Researcher: A lone glutamate sits among hydrophobic residues on the strands of this site. The target is the glutathione transferase FosA: MARKIFVNLPVQSLERSVAFFTALGFSFNAHFTDETATCMIVADDIFVMLLTHDKFRQFTPKQLCDTTVATEVLVCLSAESRGEVDELVAKAVKAGGSIYKEPMDFGFMYGHSFQDPDGHQWELMFMEPNAVSGNA
The starting minibinder is: SSSISLLARFLLYRLFQAILKAVNDGSTENLAKAFRYFKRFLSSNGFSKDDRKILISRFVEILKEKAKDDDETSKVLKEALR

Structure prediction before any mutation:
């Protein structure tokens, strides 16, 4: 049985976050969208629930992470090319995100990252599928 | 298939980040530790002896290029090839 993942992230403004991730090319499930929550579709079986702070607090007894001084989580997505990595990071910066570290470029392994407007940290990684020869 | 699994690719991505941080921090001790873990990772994850040599060689060449202005880092990389 294949599992599905629903990552829940608190955001300051749903409108801002929807605009940001739409600019990156992500889509949303409109049937699960109201003023407090929306469901971003990252891939088959991979979803990110964006929740207002008040809505997010309903599901945890702990304080929300202050992303200006602390890292809550790193979300890493696989990419199918170096071009996809660079394109998404460039779109993120144009849409109001930021870069917080240098890209990792090892030729056959490439990665880059950005922060979204709420300071959540996203990584994209690509490794060439033929980094080693097949030894059949 | 001869392709590296997505899980192995992600684990290598994390390991390469740790090695890059050690180079950037100028920590030859952390670099040596991370490189030993890299070799163990390859041997524990079903890579053939030939494939391990290829990956280690490709990785070391890239690190030599990134660290060519730092003789101490170059010495650590040379030792790791032994």
């Amino acid at each position: 049985m294949a599992r599905k993942i629903f990552v829940n992230l608190p955001v300051q403004s749903l409108e801002r976050s929807v605009a940001f991730f739409t600019a990156l090319g992500f889509s949303f499930n409109a049937h699960f969208t109201d003023e407090t929550a929306t469901c971003m579709i990252v891939a088959d079986d991979i979803f990110v629930m964006l929740l207002t702070h008040d809505k997010f607090r309903q599901f945890t007894p702990k304080q929300l992470c202050d992303t200006t001084v602390a890292t809550e989580v790193l979300v890493c997505l696989s990419a199918e090319s170096r071009g996809e990595v660079d394109e998404l990071v460039a779109k993120a910066v144009k849409a109001g995100g930021s870069i917080y570290k240098e890209p990792m470029d090892f030729g056959f392994m490439y990665g880059h990252s950005f922060q979204d407007p709420d300071g959540h940290q996203w990584e994209l990684m690509f490794m060439e599928p033929n980094a080693v020869s097949g030894n059949a | 298939s001869s392709s590296i699994s997505l899980l192995a690719r992600f684990l290598l991505y994390r390991l390469f980040q740790a090695i890059l941080k050690a180079v950037n921090d100028g920590s030859t001790e952390n670099l040596a530790k991370a490189f030993r873990y890299f070799k163990r990772f390859l041997s524990s994850n079903g890579f053939s002896k030939d494939d391990r040599k290829i990956l280690i060689s490709r990785f070391v060449e890239i690190l030599k290029e990134k660290a060519k202005d730092d003789d101490e880092t170059s010495k650590v990389l040379k030792e790791a090839l032994r």

Modeller: That is the target's E123, and the binder meets the site mainly through helices 1 and 3. All structures and binding effects here are computed, and only experiments could confirm them. Each variant is compared with the template, the best design so far.

Researcher: Binder R14 forms a salt bridge with target E123. Which binds more strongly, R14->L or the template?

Modeller: The template, by a wide predicted margin. The variant finds no reliable placement, probably because leucine cannot pair with the glutamate's charge.

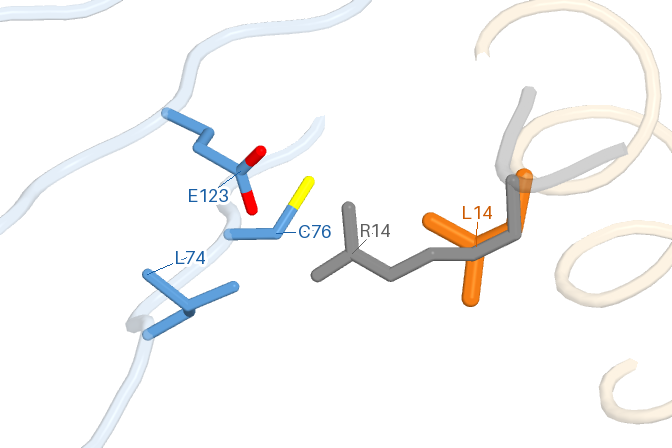
R14->L overlaid on the earlier pose near L74, C76 and E123, with the old side chain gray, the new one orange and target residues blue. The close-ups each come from a single predicted structure, whose polar contacts are dashed; only those that persist from model to model count as bonds in the text.

Researcher: In helix 3, D51 and L55 touch target V132, and F59 touches target F106. Does D51->R + L55->R + F59->E give better affinity?

Modeller: No, predicted affinity is poorer, and the binding geometry becomes uncertain. Charges may suit this hydrophobic patch badly, though no substitution is isolated.

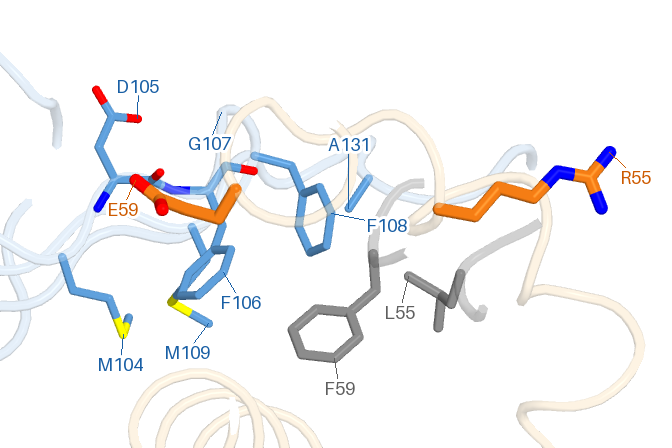
L55->R + F59->E overlaid on the earlier pose near target F106, F108 and A131.

Researcher: Binder L6 rests against target S78, while K66 grazes target F106. Would L6->Y + K66->R be a gain or a loss?

Modeller: A predicted gain, and this becomes the template. Y6 stays on S78, R66 makes no lasting contact, and binder Q17 now reaches target M104. The ring may cover the surface better, but the credit belongs to the pair.

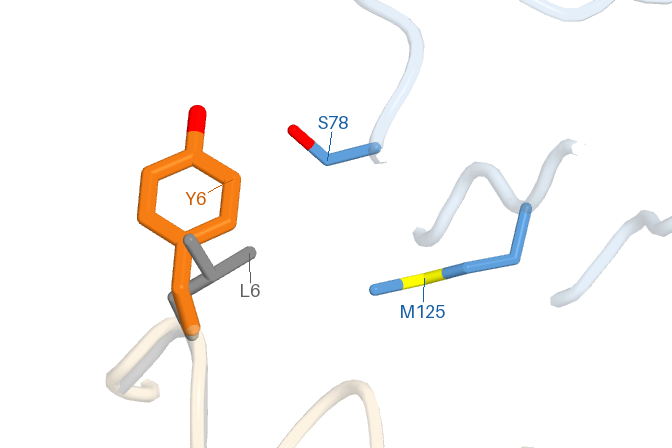
L6->Y beside target S78 and M125.

Researcher: Binder Y13 contacts target C76, M104, M109, E123 and M125, hydrogen-bonding to E123. Would Y13->F outcompete the template?

Modeller: Plausibly not; they are modelled as evenly matched. F13 loses E123 but keeps the rest and adds target G111, so the ring seems to matter more than the hydroxyl.

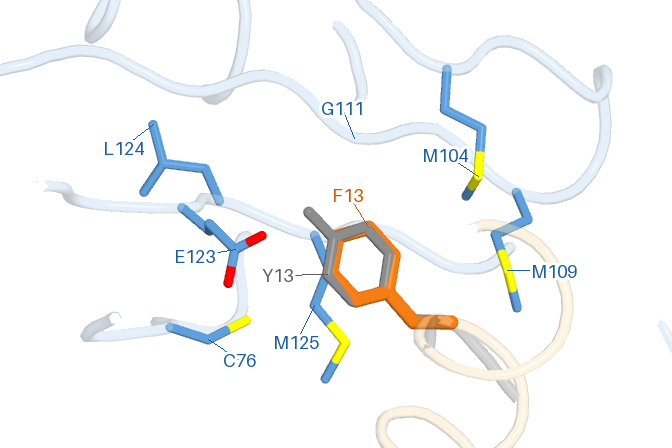
Y13->F among target C76, M104, M109, E123 and M125.

Researcher: I62 in helix 3 leans on target F106. Does I62->V reduce binding?

Modeller: No, predicted binding holds. Valine still reaches F106, apparently well enough, and binder R66 gains a hydrogen bond to target D105's backbone. The template stays.

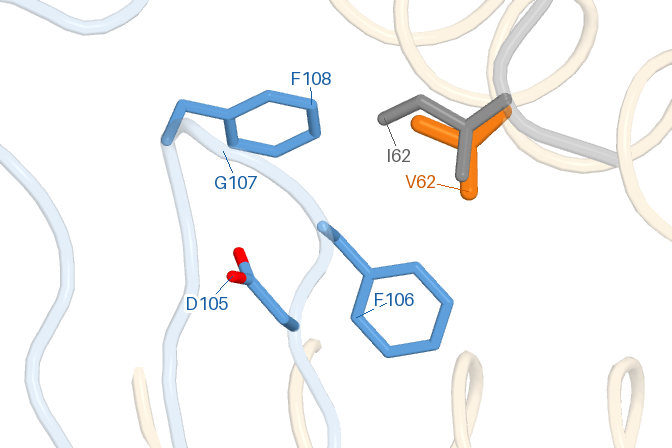
I62->V beside target D105, F106 and F108.

Researcher: Binder F10 touches target C76, Y13 lies among the target's methionines, and D51 meets its V132. Does F10->S + Y13->W + D51->L favour binding or disfavour it?

Modeller: The prediction disfavours it. S10 only brushes target M125, W13 trades C76 for F106 and G111, and L51 keeps V132. Binder Q17 switches its hydrogen bond from target E123 to K101, and binder R58 loses target F108 and A131. Removing one ring and enlarging another may unsettle the fit.

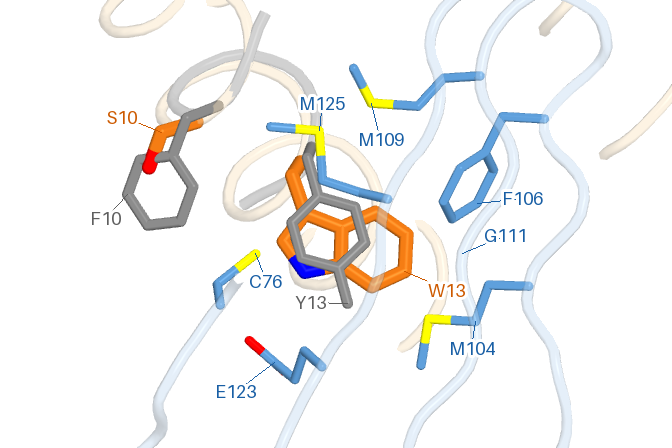
F10->S + Y13->W near target C76, M109, E123 and M125.

Researcher: Binder I54 contacts target V132. How does I54->V rank against the template?

Modeller: They look equivalent in the prediction. V54 only skims target A131, V132 and G134, suggesting that this contact contributes little.

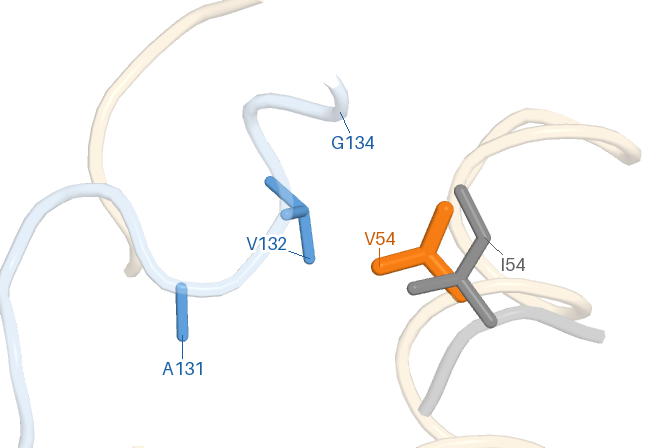
I54->V near target A131, V132 and G134.

Researcher: Binder F10 sits on target C76, and L55 on target F108 and V132. Does F10->L + L55->I improve affinity?

Modeller: No, computed affinity falls. Both keep their partners, while binder R58 loses its bond to target A131's backbone and other contacts form. The contacts give no clear explanation.

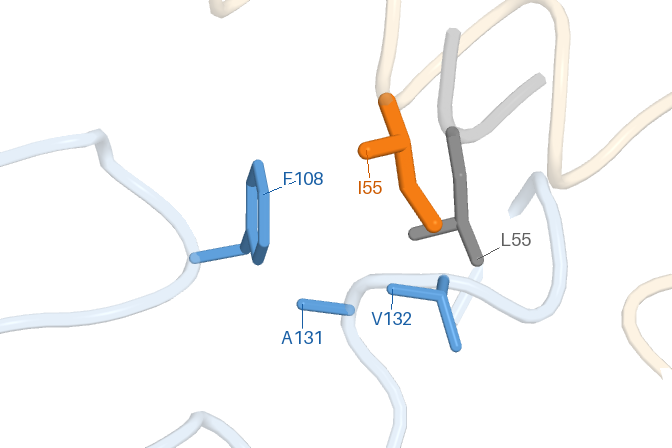
L55->I beside target F108, A131 and V132.

Researcher: Binder A8 has no stable partner, unlike Y13 with its bond to target E123. Is A8->E + Y13->F a gain or a loss?

Modeller: Neither, as modelled. E8 stays clear of the target and F13 keeps its hydrophobic neighbours, so the hydroxyl again seems dispensable.

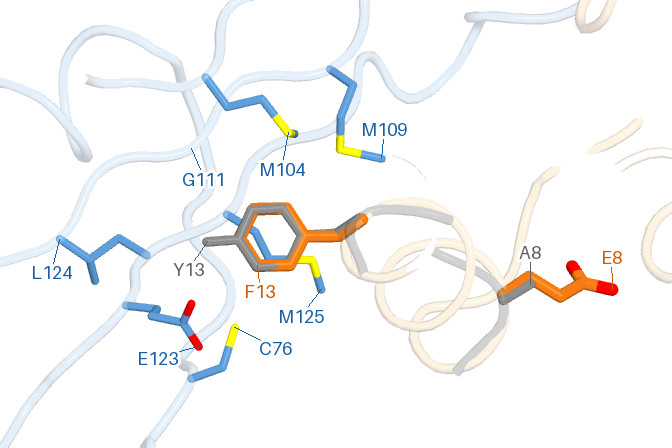
Y13->F, from A8->E + Y13->F, near target C76, M109 and E123.

Researcher: Binder F10 meets target C76, R14 pairs with E123, and F16 nestles among target M104, F106, F108 and M109. Would F10->L + R14->I + F16->L outcompete the template?

Modeller: No, it is expected to lose heavily, and it has no dependable pose. Losing R14 could suffice, given R14->L, so this says little about the other positions.

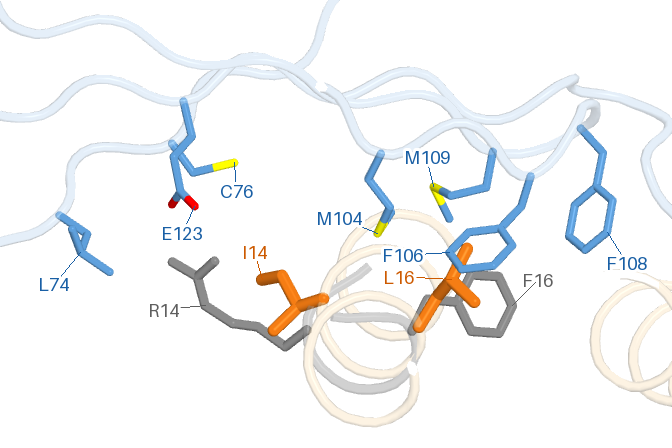
R14->I + F16->L overlaid on the earlier pose near target F106, F108 and E123.

Researcher: Binder D51 touches target V132, F59 touches target F106, and R66 has no regular partner. Does D51->N + F59->M + R66->S reduce binding?

Modeller: No, computed binding holds. N51 keeps V132, while M59 and S66 make no persistent contact. Binder Y13 and Q17 pick up F106, perhaps compensating, although they lose target M109 and the E123 bond respectively.

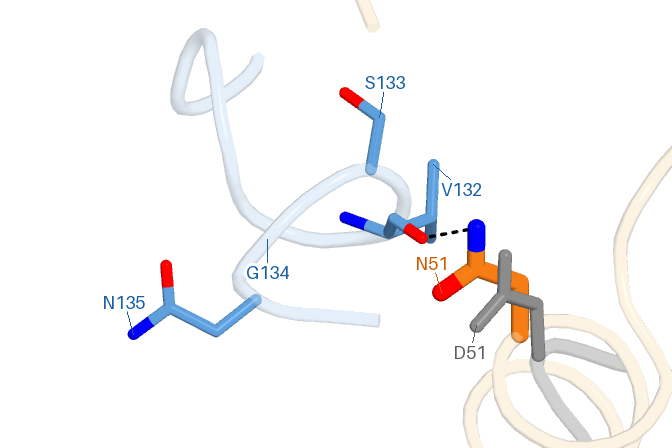
D51->N beside target V132, S133 and G134.

Researcher: Back to binder I62, against target F106. Does I62->Y favour or disfavour binding?

Modeller: Neither, the prediction suggests. Tyrosine touches target D105 as well as F106, so this position seems to have room for bulk without rewarding it.

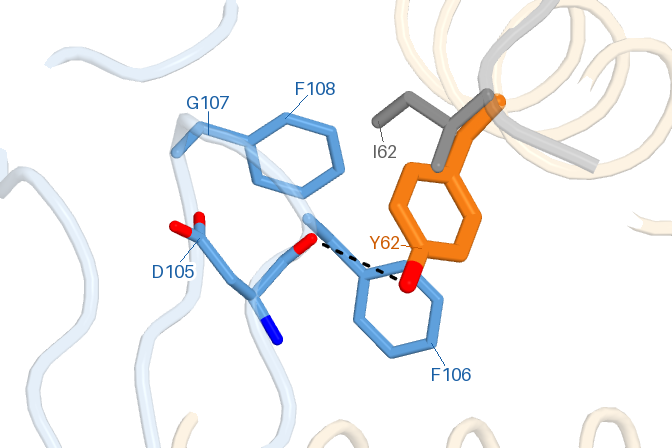
I62->Y beside target D105, F106 and F108.

Researcher: Y13->F + I62->V alters the binder's ring by target E123 and its contact with target F106. Which binds more strongly, variant or template?

Modeller: Neither; they are predicted to be equivalent, as with each substitution alone. F13 keeps its neighbours without the hydrogen bond and V62 keeps F106, presumably preserving the packing.

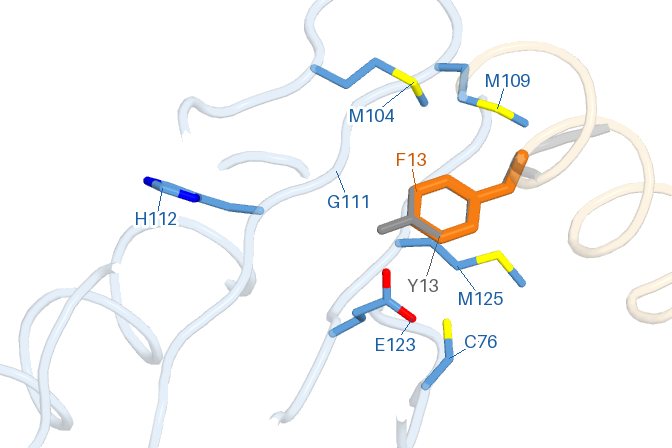
Y13->F, from Y13->F + I62->V, near target M104, M109, E123 and M125.

Researcher: Binder I54 touches target V132, while F59 and I62 share target F106. Does I54->V + F59->V + I62->V give better affinity?

Modeller: Yes, better predicted affinity, making this the template. V54 leaves the target, V62 keeps F106, and V59 touches both F106 and F108. Smaller side chains may let those target rings settle closer. I54->V and I62->V were each neutral, which hints at V59, but it is never tested alone.

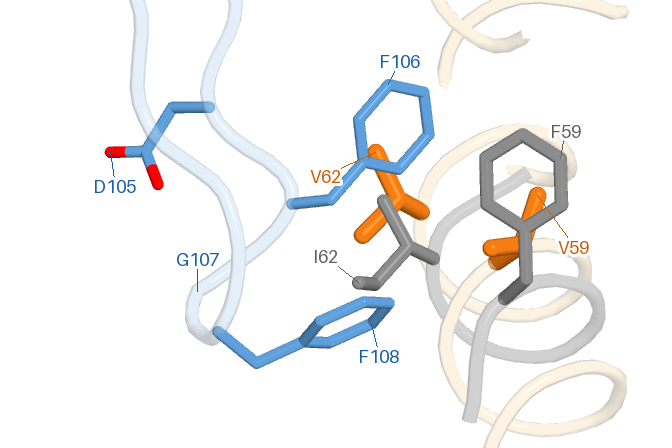
F59->V + I62->V beside target F106 and F108.

Researcher: Binder S2 has no firm contact, R9 lies on target M125 and M127, and R58 lies on target F108 while hydrogen-bonding to A131's backbone. Would S2->T + R9->L + R58->L be a gain or a loss?

Modeller: A predicted loss. T2 grazes target P129, L9 adds target M109, and L58 keeps F108 but cannot form the side-chain hydrogen bond. That may be the cost, though the substitutions cannot be separated.

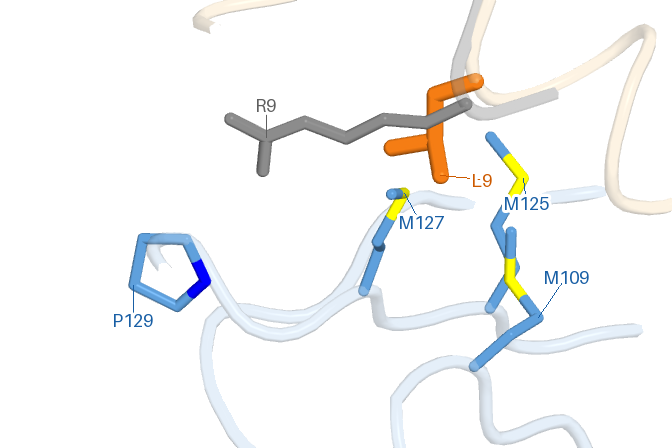
R9->L near target M109, M125, M127 and P129.

Researcher: Binder F16 sits among target M104, F106, F108 and M109. Would F16->I outcompete the template?

Modeller: Yes, it is predicted to, and it takes over as the template. I16 keeps the same partners, and binder Q17 regains the M104 contact lost when the valines came in. A compact, branched side chain probably fits this cluster better.

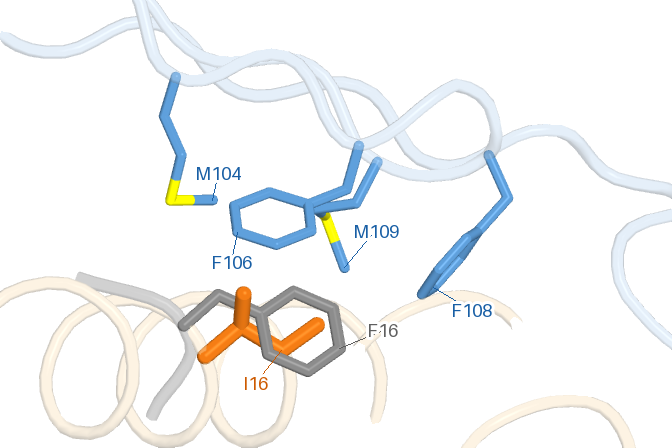
F16->I among target M104, F106, F108 and M109.

Researcher: Binder L12 touches target M127, Y13 bonds to target E123, and D51, beside target V132, now hydrogen-bonds to S133. Does L12->A + Y13->F + D51->E reduce binding?

Modeller: Yes, predicted binding drops sharply. A12 loses M127 and scarcely reaches target M109, F13 loses target C76 and E123, and E51 disengages. Since Y13->F was tolerated earlier, the shortened residue 12 or lengthened residue 51 is the likelier cause.

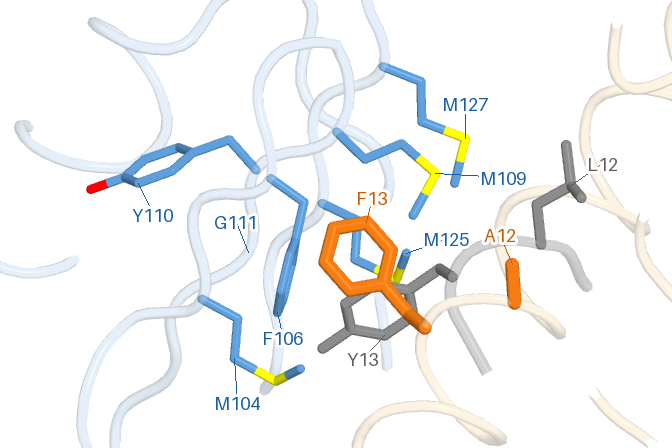
L12->A + Y13->F near target M109, M125 and M127.

Researcher: Binder F10 now covers target C76 and M125. Does F10->E favour binding or disfavour it?

Modeller: It is strongly disfavoured in the prediction. E10 keeps C76 but loses M125, while binder I16 loses target M109 and L20 loses target F106. A carboxylate probably suits this nonpolar spot poorly, and target E123 may repel it.

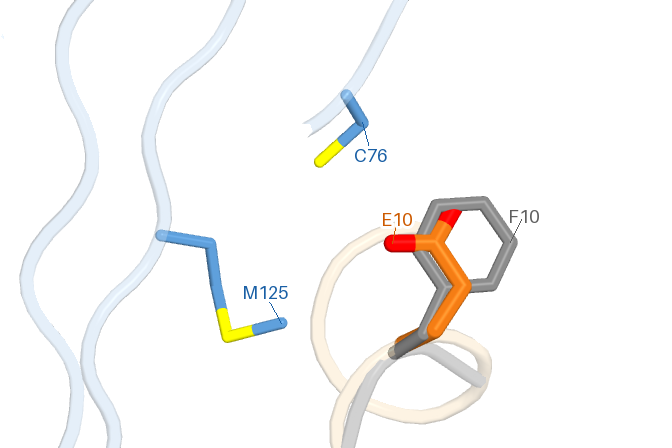
F10->E beside target C76 and M125.

Researcher: Which design comes out best overall?

Modeller: The one carrying L6->Y + F16->I + I54->V + F59->V + I62->V + K66->R. It is predicted to bind far better than the start, with a confidently modelled interface: SSSISYLARFLLYRLIQAILKAVNDGSTENLAKAFRYFKRFLSSNGFSKDDRKVLISRVVEVLKERAKDDDETSKVLKEALR

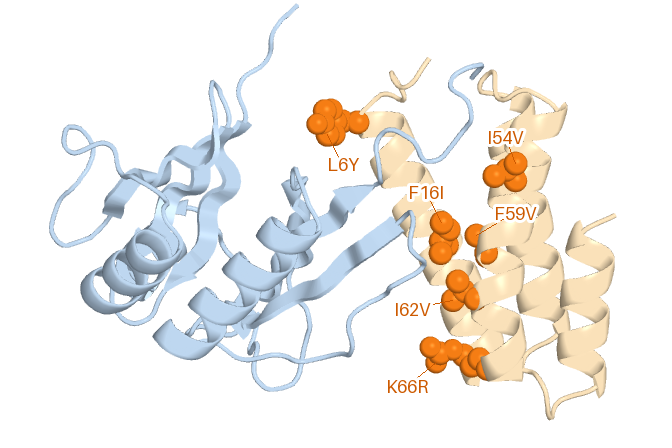
The final complex, with the target pale blue, the binder pale orange and side chains that differ from the start as orange spheres.

Researcher: What does this target want from a binder?

Modeller: The predictions favour R14 paired with target E123, with Q17 hydrogen-bonding alongside. Around that pair they favour hydrophobic packing from the binder: phenylalanine at 10 over target C76 and M125, tyrosine or phenylalanine at 13, and isoleucine at 16 against the target's M104, F106, F108 and M109.

With less certainty, because the substitutions came in groups, they favour binder Y6 on target S78, R9 and L12 on target M127, and L55, V59 and V62 along target F106 and F108. The same goes for binder D51 and R58, which hydrogen-bond to the target's loop at S133 and A131. Binder positions 8, 54, 62 and 66 look tolerant.

The predictions argue against replacing R14 with a hydrophobic residue, putting an acid at 10, or loading helix 3's hydrophobic face with charges.